Recognition of TFB5 by a nanobody

A binder at this site had to cover nonpolar side chains from two helices while accommodating the acidic and basic groups among them, which are costly to strip of water unless they find partners. The target was subunit TFB5 of the general transcription and DNA repair factor IIH from Sordariomycetes, and the binder was a 116-residue nanobody. Nothing here was measured: all structures and outcomes were computed.

Target sequence: MPRAIRGVLIECDPSIKSIIVNIDSKNHDYIIEDLDEERVVVKENMVALLKQKLEDRLKENLPPAQNQAPSEDEKDKNPTASQTQASPSPSP

Starting nanobody: QVQLVESGGGLVRTGGSLRLSCAASGSTVSAHIHKWYRQAPGLQREWIATIFRSGEIRYASSVEGRFTGSRENEETVYLYLNNLEPEDTAVYYCEVLSFRDFRSYWGQGTQVTVSS

Here is the predicted structure of the unmutated complex.
């Protein structure tokens, strides 16, 4: 039996709304109804994950913490090829 | 509705230190993201640091190692400015993204002036 999906209205700044829409665009896991530039209805059971994804998106646009290199989403094509062993202090 | 007040600015000599604070009040706020920015005269506003809900902090490279953020509680964060240089002279602003209403709120700024 399909479970009823409860919606939660989020009223937010347009810039935050744009990020939420972008997060949802990959798999459409979050949004039930996009109302306007400041309002969106999301699945109640996805709100906590949406907040986490929004935080992750905000981190993605910032400089990473140095010397920590778990790069699951960073350059998924060749994660090791962009590292150079000669970068830190190569002797020319 | 959330209101922000930055404080702690002032005049300090090169190499000095200040502690800025950003206190949110008004609507009950919880689990927010706080951001610090600065704007020097004639320049565009520059992002400085973001303090995430977990307490994790990210810094602009221009202030790495000199500025340290911390969260006291859900309403109040600090920014410790160490080893200040004249180039750090600016109005410092706090922005809060509230995860209660998904809106950003801004303070009016606190002036930091670093003399040689």
């Amino acid at each position: 039996m399909p479970r009823a999906i409860r919606g939660v209205l989020i009223e937010c700044d347009p810039s935050i709304k744009s990020i939420i829409v972008n997060i949802d665009s990959k798999n459409h896991d979050y949004i039930i109804e996009d109302l306007d530039e400041e309002r969106v209805v999301v699945k109640e059971n996805m709100v906590a994950l949406l907040k986490q994804k929004l935080e992750d998106r905000l981190k993605e646009n910032l400089p990473p913490a140095q010397n920590q290199a778990p790069s699951e989403d960073e350059k998924d094509k060749n994660p090791t090829a962009s590292q150079t062993q000669a970068s830190p202090s190569p002797s020319p | 509705q959330v209101q922000l007040v930055e404080s702690g600015g002032g005049l300090v000599r090169t190499g000095g230190s200040l502690r800025l604070s950003c206190a949110a009040s008004g609507s009950t706020v919880s689990a927010h993201i706080h951001k610090w920015y600065r704007q020097a005269p004639g320049l565009q506003r520059e992002w400085i640091a973001t303090i995430f809900r977990s307490g994790e902090i990210r810094y602009a490279s221009s202030v790495e190692g000199r500025f340290t953020g911390s969260r006291e509680n859900e309403e109040t964060v600090y920014l410790y400015l160490n080893n200040l240089e004249p180039e750090d002279t600016a109005v410092y602003y706090c922005e809060v993204l509230s995860f209660r209403d998904f809106r950003s709120y801004w303070g009016q700024g606190t002036q930091v002036t670093v003399s040689s």

Residues are numbered sequentially along each chain, without an antibody numbering scheme. All edits were made in the binder, and each mutant was compared with the parent sequence, meaning the best design up to that point.

1. The edits p.Phe102Trp/p.Ser104Arg altered CDR3, where Phe102 lay against target Ile10, Cys12, Ile16, Lys51 and Leu54, and Ser104 made a backbone hydrogen bond to target Asp13. The mutant was a stronger predicted hit and became the parent sequence. Trp102 left target Ile16 but reached Ile20 and Leu50, while Arg104 formed a salt bridge with target Asp13 and a hydrogen bond to Ser15. Fuller nonpolar burial, charge pairing or both probably outweighed the loss of binder Phe99's backbone hydrogen bond to target Lys51 and its contact with Glu55.

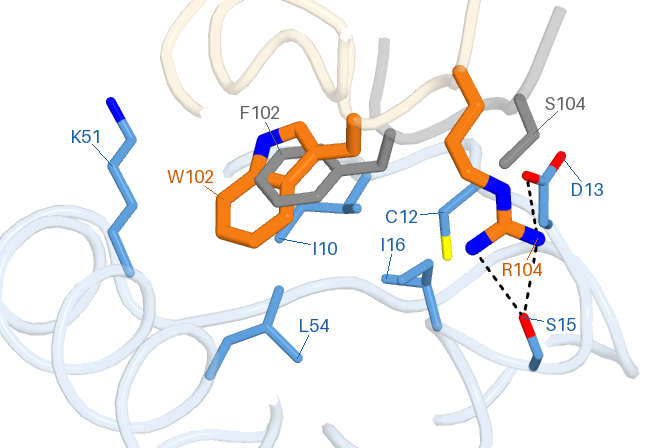
The edits p.Phe102Trp/p.Ser104Arg near target Ile10, Cys12, Asp13 and Ile16, with old side chains gray, new ones orange and target residues blue. Dashes in these pictures mark polar contacts in a single prediction; a bond that most other predictions lack is treated as absent in the text.

2. The edit p.Arg104Tyr replaced the arginine that engaged target Asp13 and Ser15. Predicted affinity increased, and the tyrosine was carried forward. In a shifted pose, Tyr104 lay against target Ile16 and made a backbone hydrogen bond to Asp13, while binder Trp102 gained a backbone-to-backbone bond with that same aspartate. Aromatic cover and main-chain pairing apparently offered more than the salt bridge had.

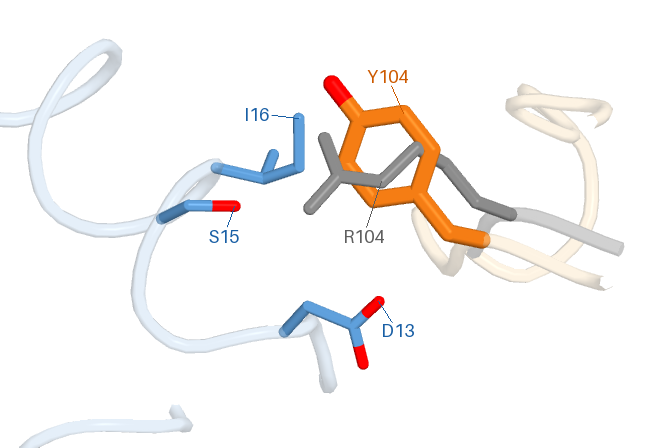
The edit p.Arg104Tyr beside target Asp13, Ser15 and Ile16.

3. The edit p.His34Ile changed a CDR1 residue with no persistent target contact. Predicted binding moved in neither direction, and the parent sequence was kept. Ile34 also stayed clear of the target, although the pose shifted and binder Arg53 gained a hydrogen bond to target Gln52.

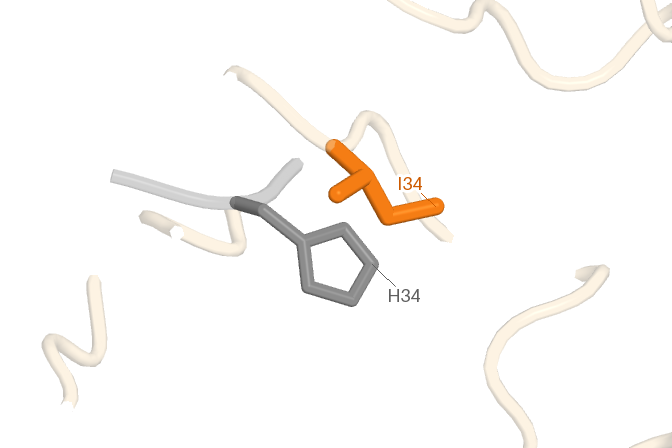
The edit p.His34Ile, with no target residue near enough to draw.

4. In p.Thr28Ile/p.His34Ile/p.Lys35Phe/p.Asp101Thr, the three CDR1 residues had lacked stable target contacts, and Asp101 in CDR3 had grazed target Glu11 and Cys12. The mutant was a stronger predicted hit and became the parent sequence. Phe35 brushed target Leu58, Thr101 brushed Glu11, and binder Trp102 lost contact with target Leu54. These faint contacts did not explain the gain. Removing an acid near target Glu11 may have helped, but only p.His34Ile had been tried alone, without benefit.

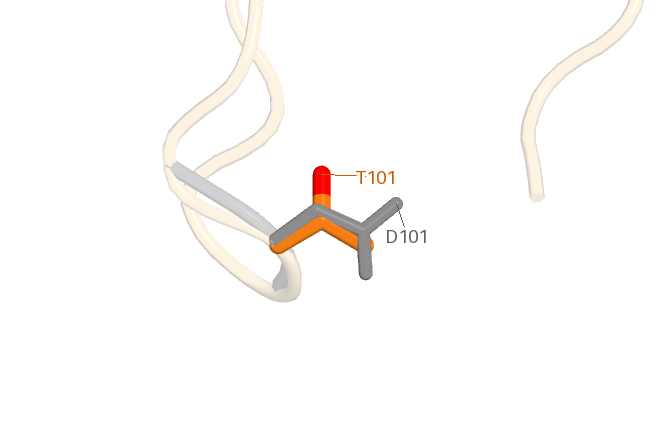
The edit p.Asp101Thr, with no target residue in drawing range.

5. The edits p.Glu56Asp/p.Phe99Asp/p.Trp102Leu/p.Arg103Ser affected two salt bridges, from Glu56 to target Lys59 and from Arg103 to target Asp13, along with Phe99's contacts with target Lys51 and Leu54 and the broad footprint of Trp102. Predicted affinity decreased sharply, and no reliable pose emerged. Losing two aromatic rings and placing a carboxylate near nonpolar surface were plausible causes, though the four edits could not be separated.

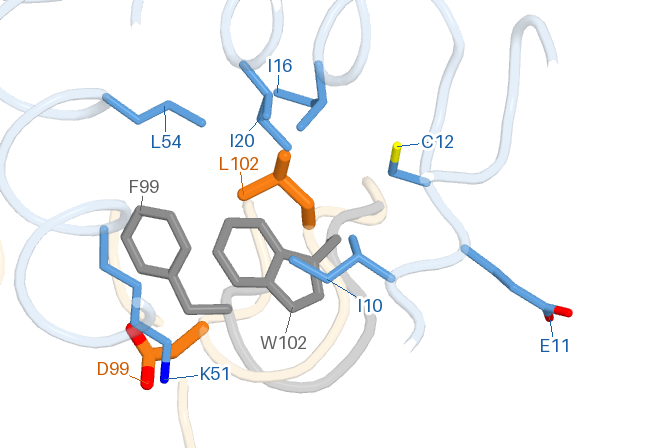
The edits p.Trp102Leu/p.Phe99Asp superposed on the parent pose, near target Ile10, Ile20, Lys51 and Leu54.

6. The edit p.Tyr59Arg replaced a CDR2 residue that only skimmed target Pro63. Predicted binding showed no clear change, so the parent sequence stood. Arg59 rested against target Gln66, a peripheral contact that seemed to add little.

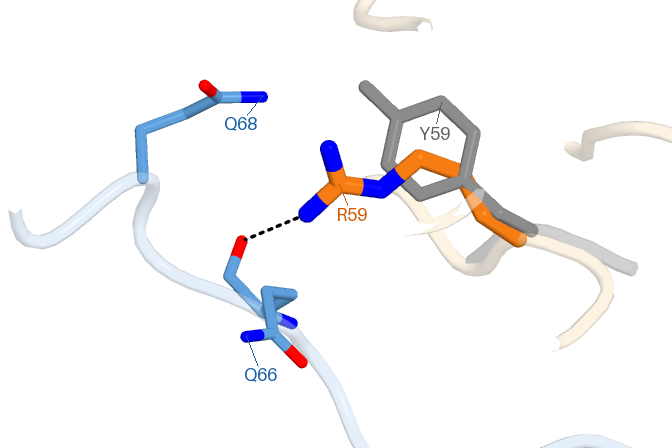
The edit p.Tyr59Arg near target Gln66 and Gln68.

7. The edits p.Thr50Pro/p.Phe52Leu/p.Arg53Tyr/p.Arg58His reworked CDR2. Thr50 had grazed target Leu62, and Phe52 had covered target Glu55, Lys59 and Leu62. Arg53 had bonded to target Gln52 and Glu55, and Arg58 had engaged target Leu62, Pro63 and Pro64. The mutant was a far weaker predicted hit. In a shifted pose, Pro50 met target Leu62 but Leu52 no longer did, Tyr53 kept only a backbone bond to target Glu55, and His58 merely brushed target Lys59. The combined loss of packing and polar bonds was the likely cause.

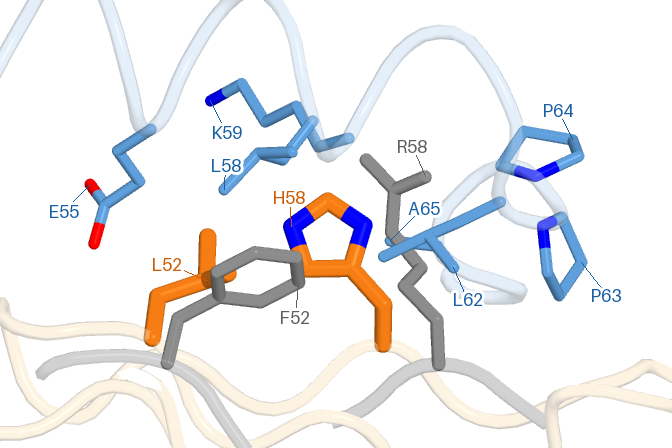
The edits p.Arg58His/p.Phe52Leu beside target Glu55, Lys59, Leu62 and Pro63.

8. The edits p.Phe35Leu/p.Leu97Pro changed a residue in faint contact with target Leu58 and a CDR3 residue resting on target Ile16. Predicted affinity fell steeply, and the complex could not be modelled with confidence. Proline lacks an amide hydrogen and restricts the backbone, so it may have distorted the base of CDR3, although the smaller residue at binder position 35 could also have contributed.

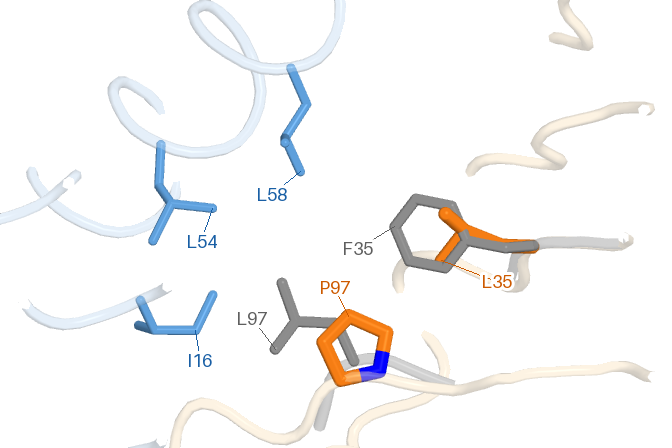
The edits p.Leu97Pro/p.Phe35Leu superposed on the parent pose, near target Ile16, Leu54 and Leu58.

9. In p.Tyr59Asn/p.Arg103Gln, the tyrosine had grazed target Pro63, while the arginine had lain against target Cys12 and formed a salt bridge with Asp13. The predicted direction of binding was downward. Asn59 brushed target Ala65, and Gln103 stayed on target Cys12 and bonded to the backbone of Glu11. That neutral bond probably could not replace the ion pair, especially as binder Tyr104 also lost its backbone bond to target Asp13.

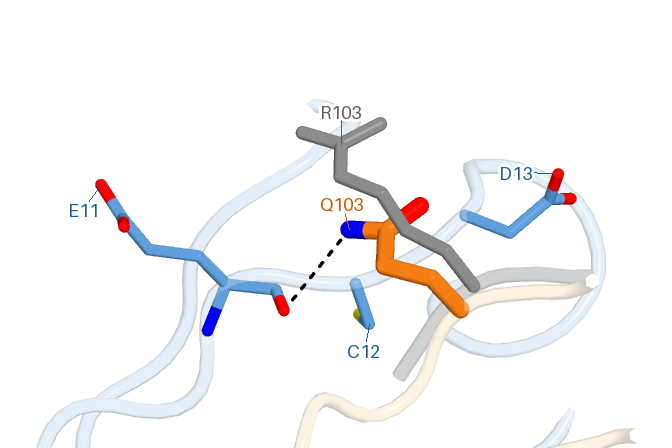
The edit p.Arg103Gln beside target Glu11, Cys12 and Asp13, with the parent superposed on the new pose.

10. The edits p.Phe35Ile/p.Glu56Ile/p.Thr101Arg replaced two residues that skimmed target Leu58 and Glu11, as well as the glutamate paired with target Lys59. The mutant was a much weaker predicted hit. The pose shifted, neither isoleucine held a target contact, and Arg101 only grazed target Glu11. The lost salt bridge was the most visible liability, but its share of the effect was not isolated.

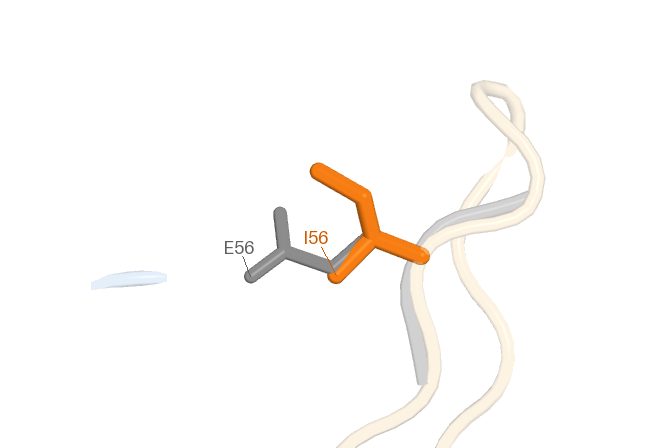
The edit p.Glu56Ile, with the parent superposed on the new pose and no target residue close enough to show.

11. The edits p.Ile33Arg/p.Phe52Tyr changed two residues that lay against target Glu55, with Phe52 also covering target Lys59 and Leu62. Predicted affinity decreased greatly, and no dependable pose was found. Although arginine might have paired with the glutamate, a long charged side chain and an added hydroxyl may have been hard to accommodate against this helix.

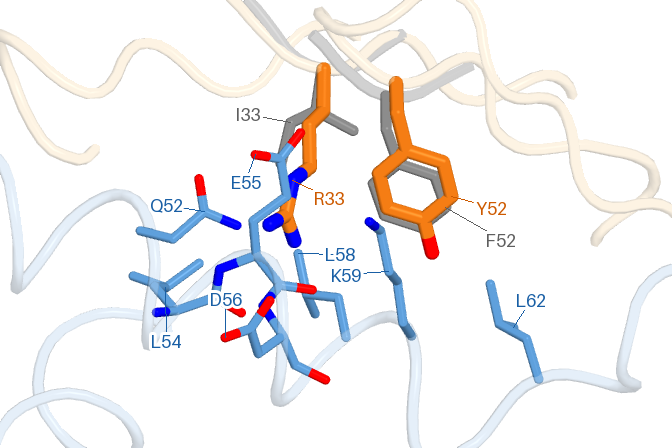
The edits p.Phe52Tyr/p.Ile33Arg superposed on the parent pose, near target Glu55, Leu58, Lys59 and Leu62.

12. In p.Ile33Val/p.Arg58Lys/p.Tyr59Ser/p.Leu97Ser, Ile33 had touched target Glu55, Arg58 had engaged the target loop from Leu62 to Pro64, Tyr59 had skimmed target Pro63, and Leu97 had met target Ile16. Predicted binding went steeply downward, leaving no trustworthy pose. All four replacements were smaller, which suggested that packing had been thinned in several places at once.

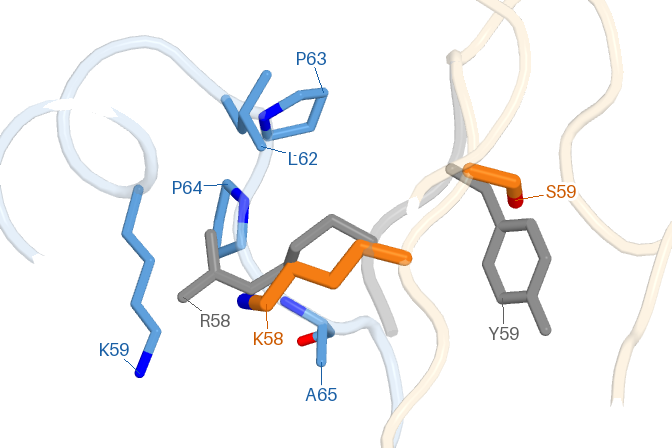
The edits p.Arg58Lys/p.Tyr59Ser superposed on the parent pose, near target Leu62, Pro63 and Pro64.

13. The edits p.Arg53Tyr/p.Leu97Gln replaced the arginine bonded to target Gln52 and Glu55 and the leucine on target Ile16. The mutant was a weaker predicted hit. Tyr53 retained only the backbone bond to target Glu55, Gln97 still met target Ile16, and binder Trp102 lost target Leu50. Both the missing salt bridge and a polar amide against nonpolar surface may have carried a cost.

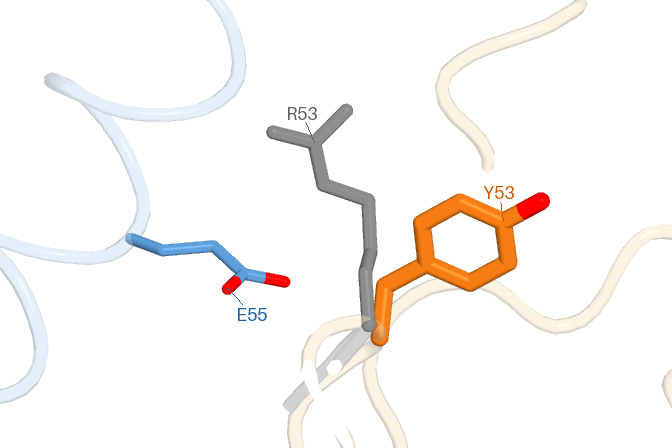
The edit p.Arg53Tyr beside target Glu55, with the parent superposed on the new pose.

14. The edits p.Phe99Met/p.Arg103Ser changed the ring against target Lys51 and Leu54 and the arginine against target Cys12 and Asp13. Predicted affinity decreased. In a shifted pose, Met99 kept both contacts and added a backbone bond to target Lys51, whereas Ser103 only skimmed target Glu11, Cys12 and Asp13. As in mutant 9, the lost charge pair seemed the likelier cause.

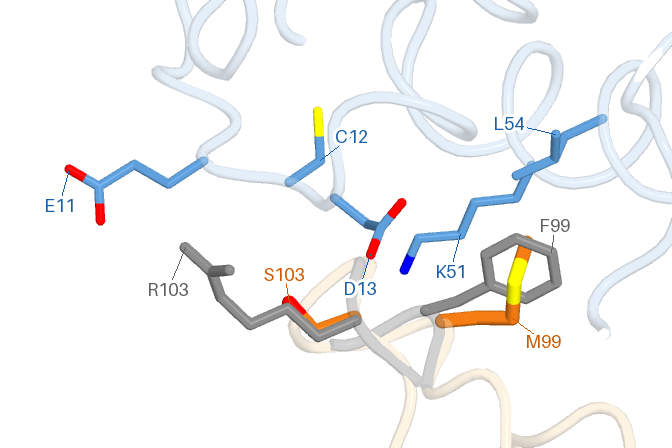
The edits p.Phe99Met/p.Arg103Ser near target Asp13, Lys51 and Leu54, with the parent superposed on the new pose.

15. In p.Arg53Phe/p.Thr101Arg, the arginine had bonded to target Gln52 and Glu55, and the threonine had grazed target Glu11. Predicted binding moved downward. Phe53 preserved only the backbone bond to target Glu55, and Arg101 brushed target Glu11 and Cys12 without forming a salt bridge. Apparently the new positive charge did not make up for the one removed.

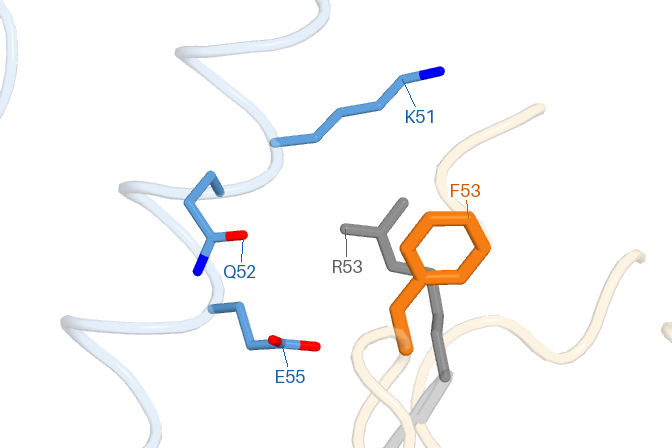
The edit p.Arg53Phe near target Lys51, Gln52 and Glu55.

16. The edits p.Thr50Pro/p.Arg53Ile replaced the threonine near target Leu62 and the arginine paired with target Glu55. The mutant was a weaker predicted hit. Pro50 met target Leu62, and Ile53 kept both packing and a backbone bond with target Glu55, but the pose shifted and binder Arg58 released target Pro63 and Pro64. Every replacement of Arg53 had forfeited the salt bridge, suggesting that charge mattered there, though none was tried alone.

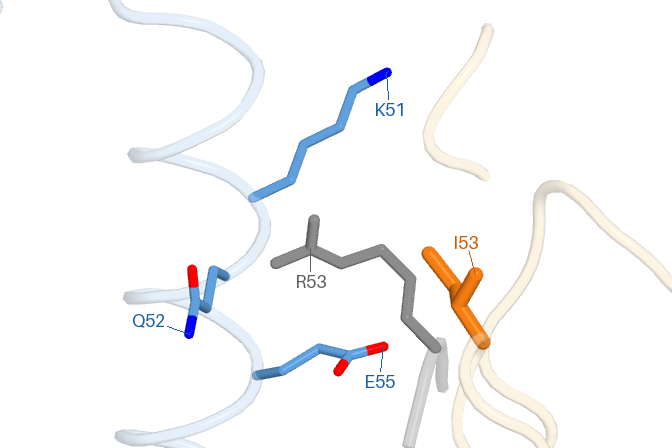
The edit p.Arg53Ile near target Lys51, Gln52 and Glu55.

17. The edits p.Phe52Leu/p.Glu56Val/p.Leu97Thr/p.Arg103Lys affected the ring covering target Glu55, Lys59 and Leu62, the leucine on target Ile16, and the salt bridges to target Lys59 and Asp13. Predicted affinity dropped heavily, with no credible pose. Lysine preserved one charge, but losing the other along with nonpolar bulk probably weakened both ends of the interface.

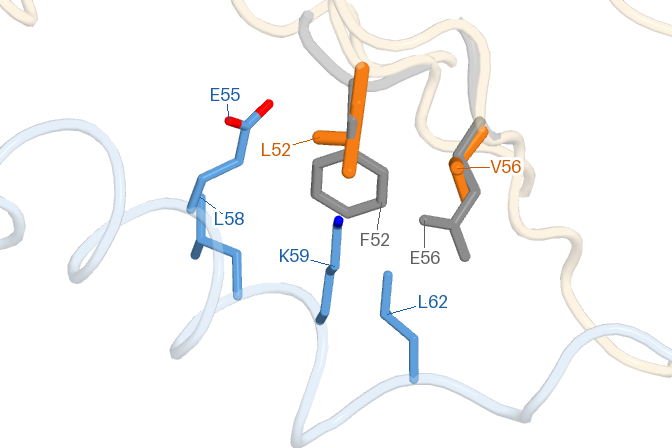
The edits p.Phe52Leu/p.Glu56Val superposed on the parent pose, near target Glu55, Leu58, Lys59 and Leu62.

18. The edits p.Ala31Pro/p.Ser54Ala/p.Arg100Asp changed one residue in each CDR, none in lasting contact with the target. The predicted direction of binding was upward, and the mutant became the parent sequence. The new residues also stayed clear of the target. As the pose shifted, binder Glu56 came to lie against target Lys59 and binder Trp102 regained target Ile16, while binder Arg58 left target Pro63 and Pro64. An indirect effect on loop shape or overall charge was possible, but the contacts did not establish one.

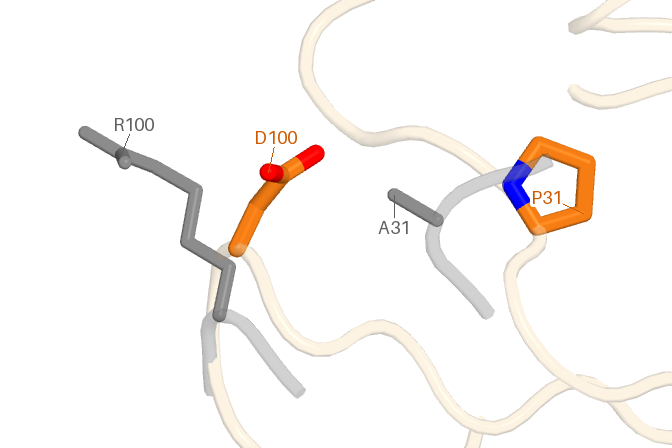
The edits p.Ala31Pro/p.Arg100Asp, with the parent superposed on the new pose and no target residue near enough to draw.

Mutant 18 was the best design overall, carrying the edits of mutants 1, 2 and 4 along with its own. It had a confidently modelled interface and was predicted to bind far better than the starting nanobody.

Final sequence: QVQLVESGGGLVRTGGSLRLSCAASGSIVSPHIIFWYRQAPGLQREWIATIFRAGEIRYASSVEGRFTGSRENEETVYLYLNNLEPEDTAVYYCEVLSFDTWRYYWGQGTQVTVSS

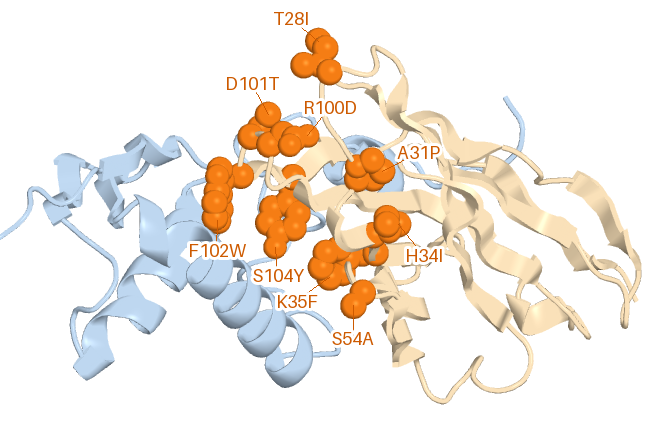
The final complex, with the target pale blue, the binder pale orange and side chains that differ from the start as orange spheres.

The predictions favored a large aromatic residue at binder position 102, where tryptophan contacted target Ile10, Cys12, Ile16, Ile20, Leu50, Lys51 and Leu54. Beside it they favored tyrosine over arginine at 104 and a nonpolar Leu97, both against target Ile16. Binder Ile33, Phe52 and Phe99 covered the target helix around Glu55, while binder Phe35, Trp47, Thr50 and Arg58 met the loop from Leu62 to Pro64.

Around this packing, the predictions favored three complementary charges: binder Arg53 for target Glu55, binder Glu56 for target Lys59, and binder Arg103 for target Asp13. They disfavored mutants that neutralized these charges, shrank the nonpolar contact residues or made them polar, or placed proline at binder position 50 or 97. Because those edits came in combination, the evidence for the pattern as a whole was firmer than for any single position.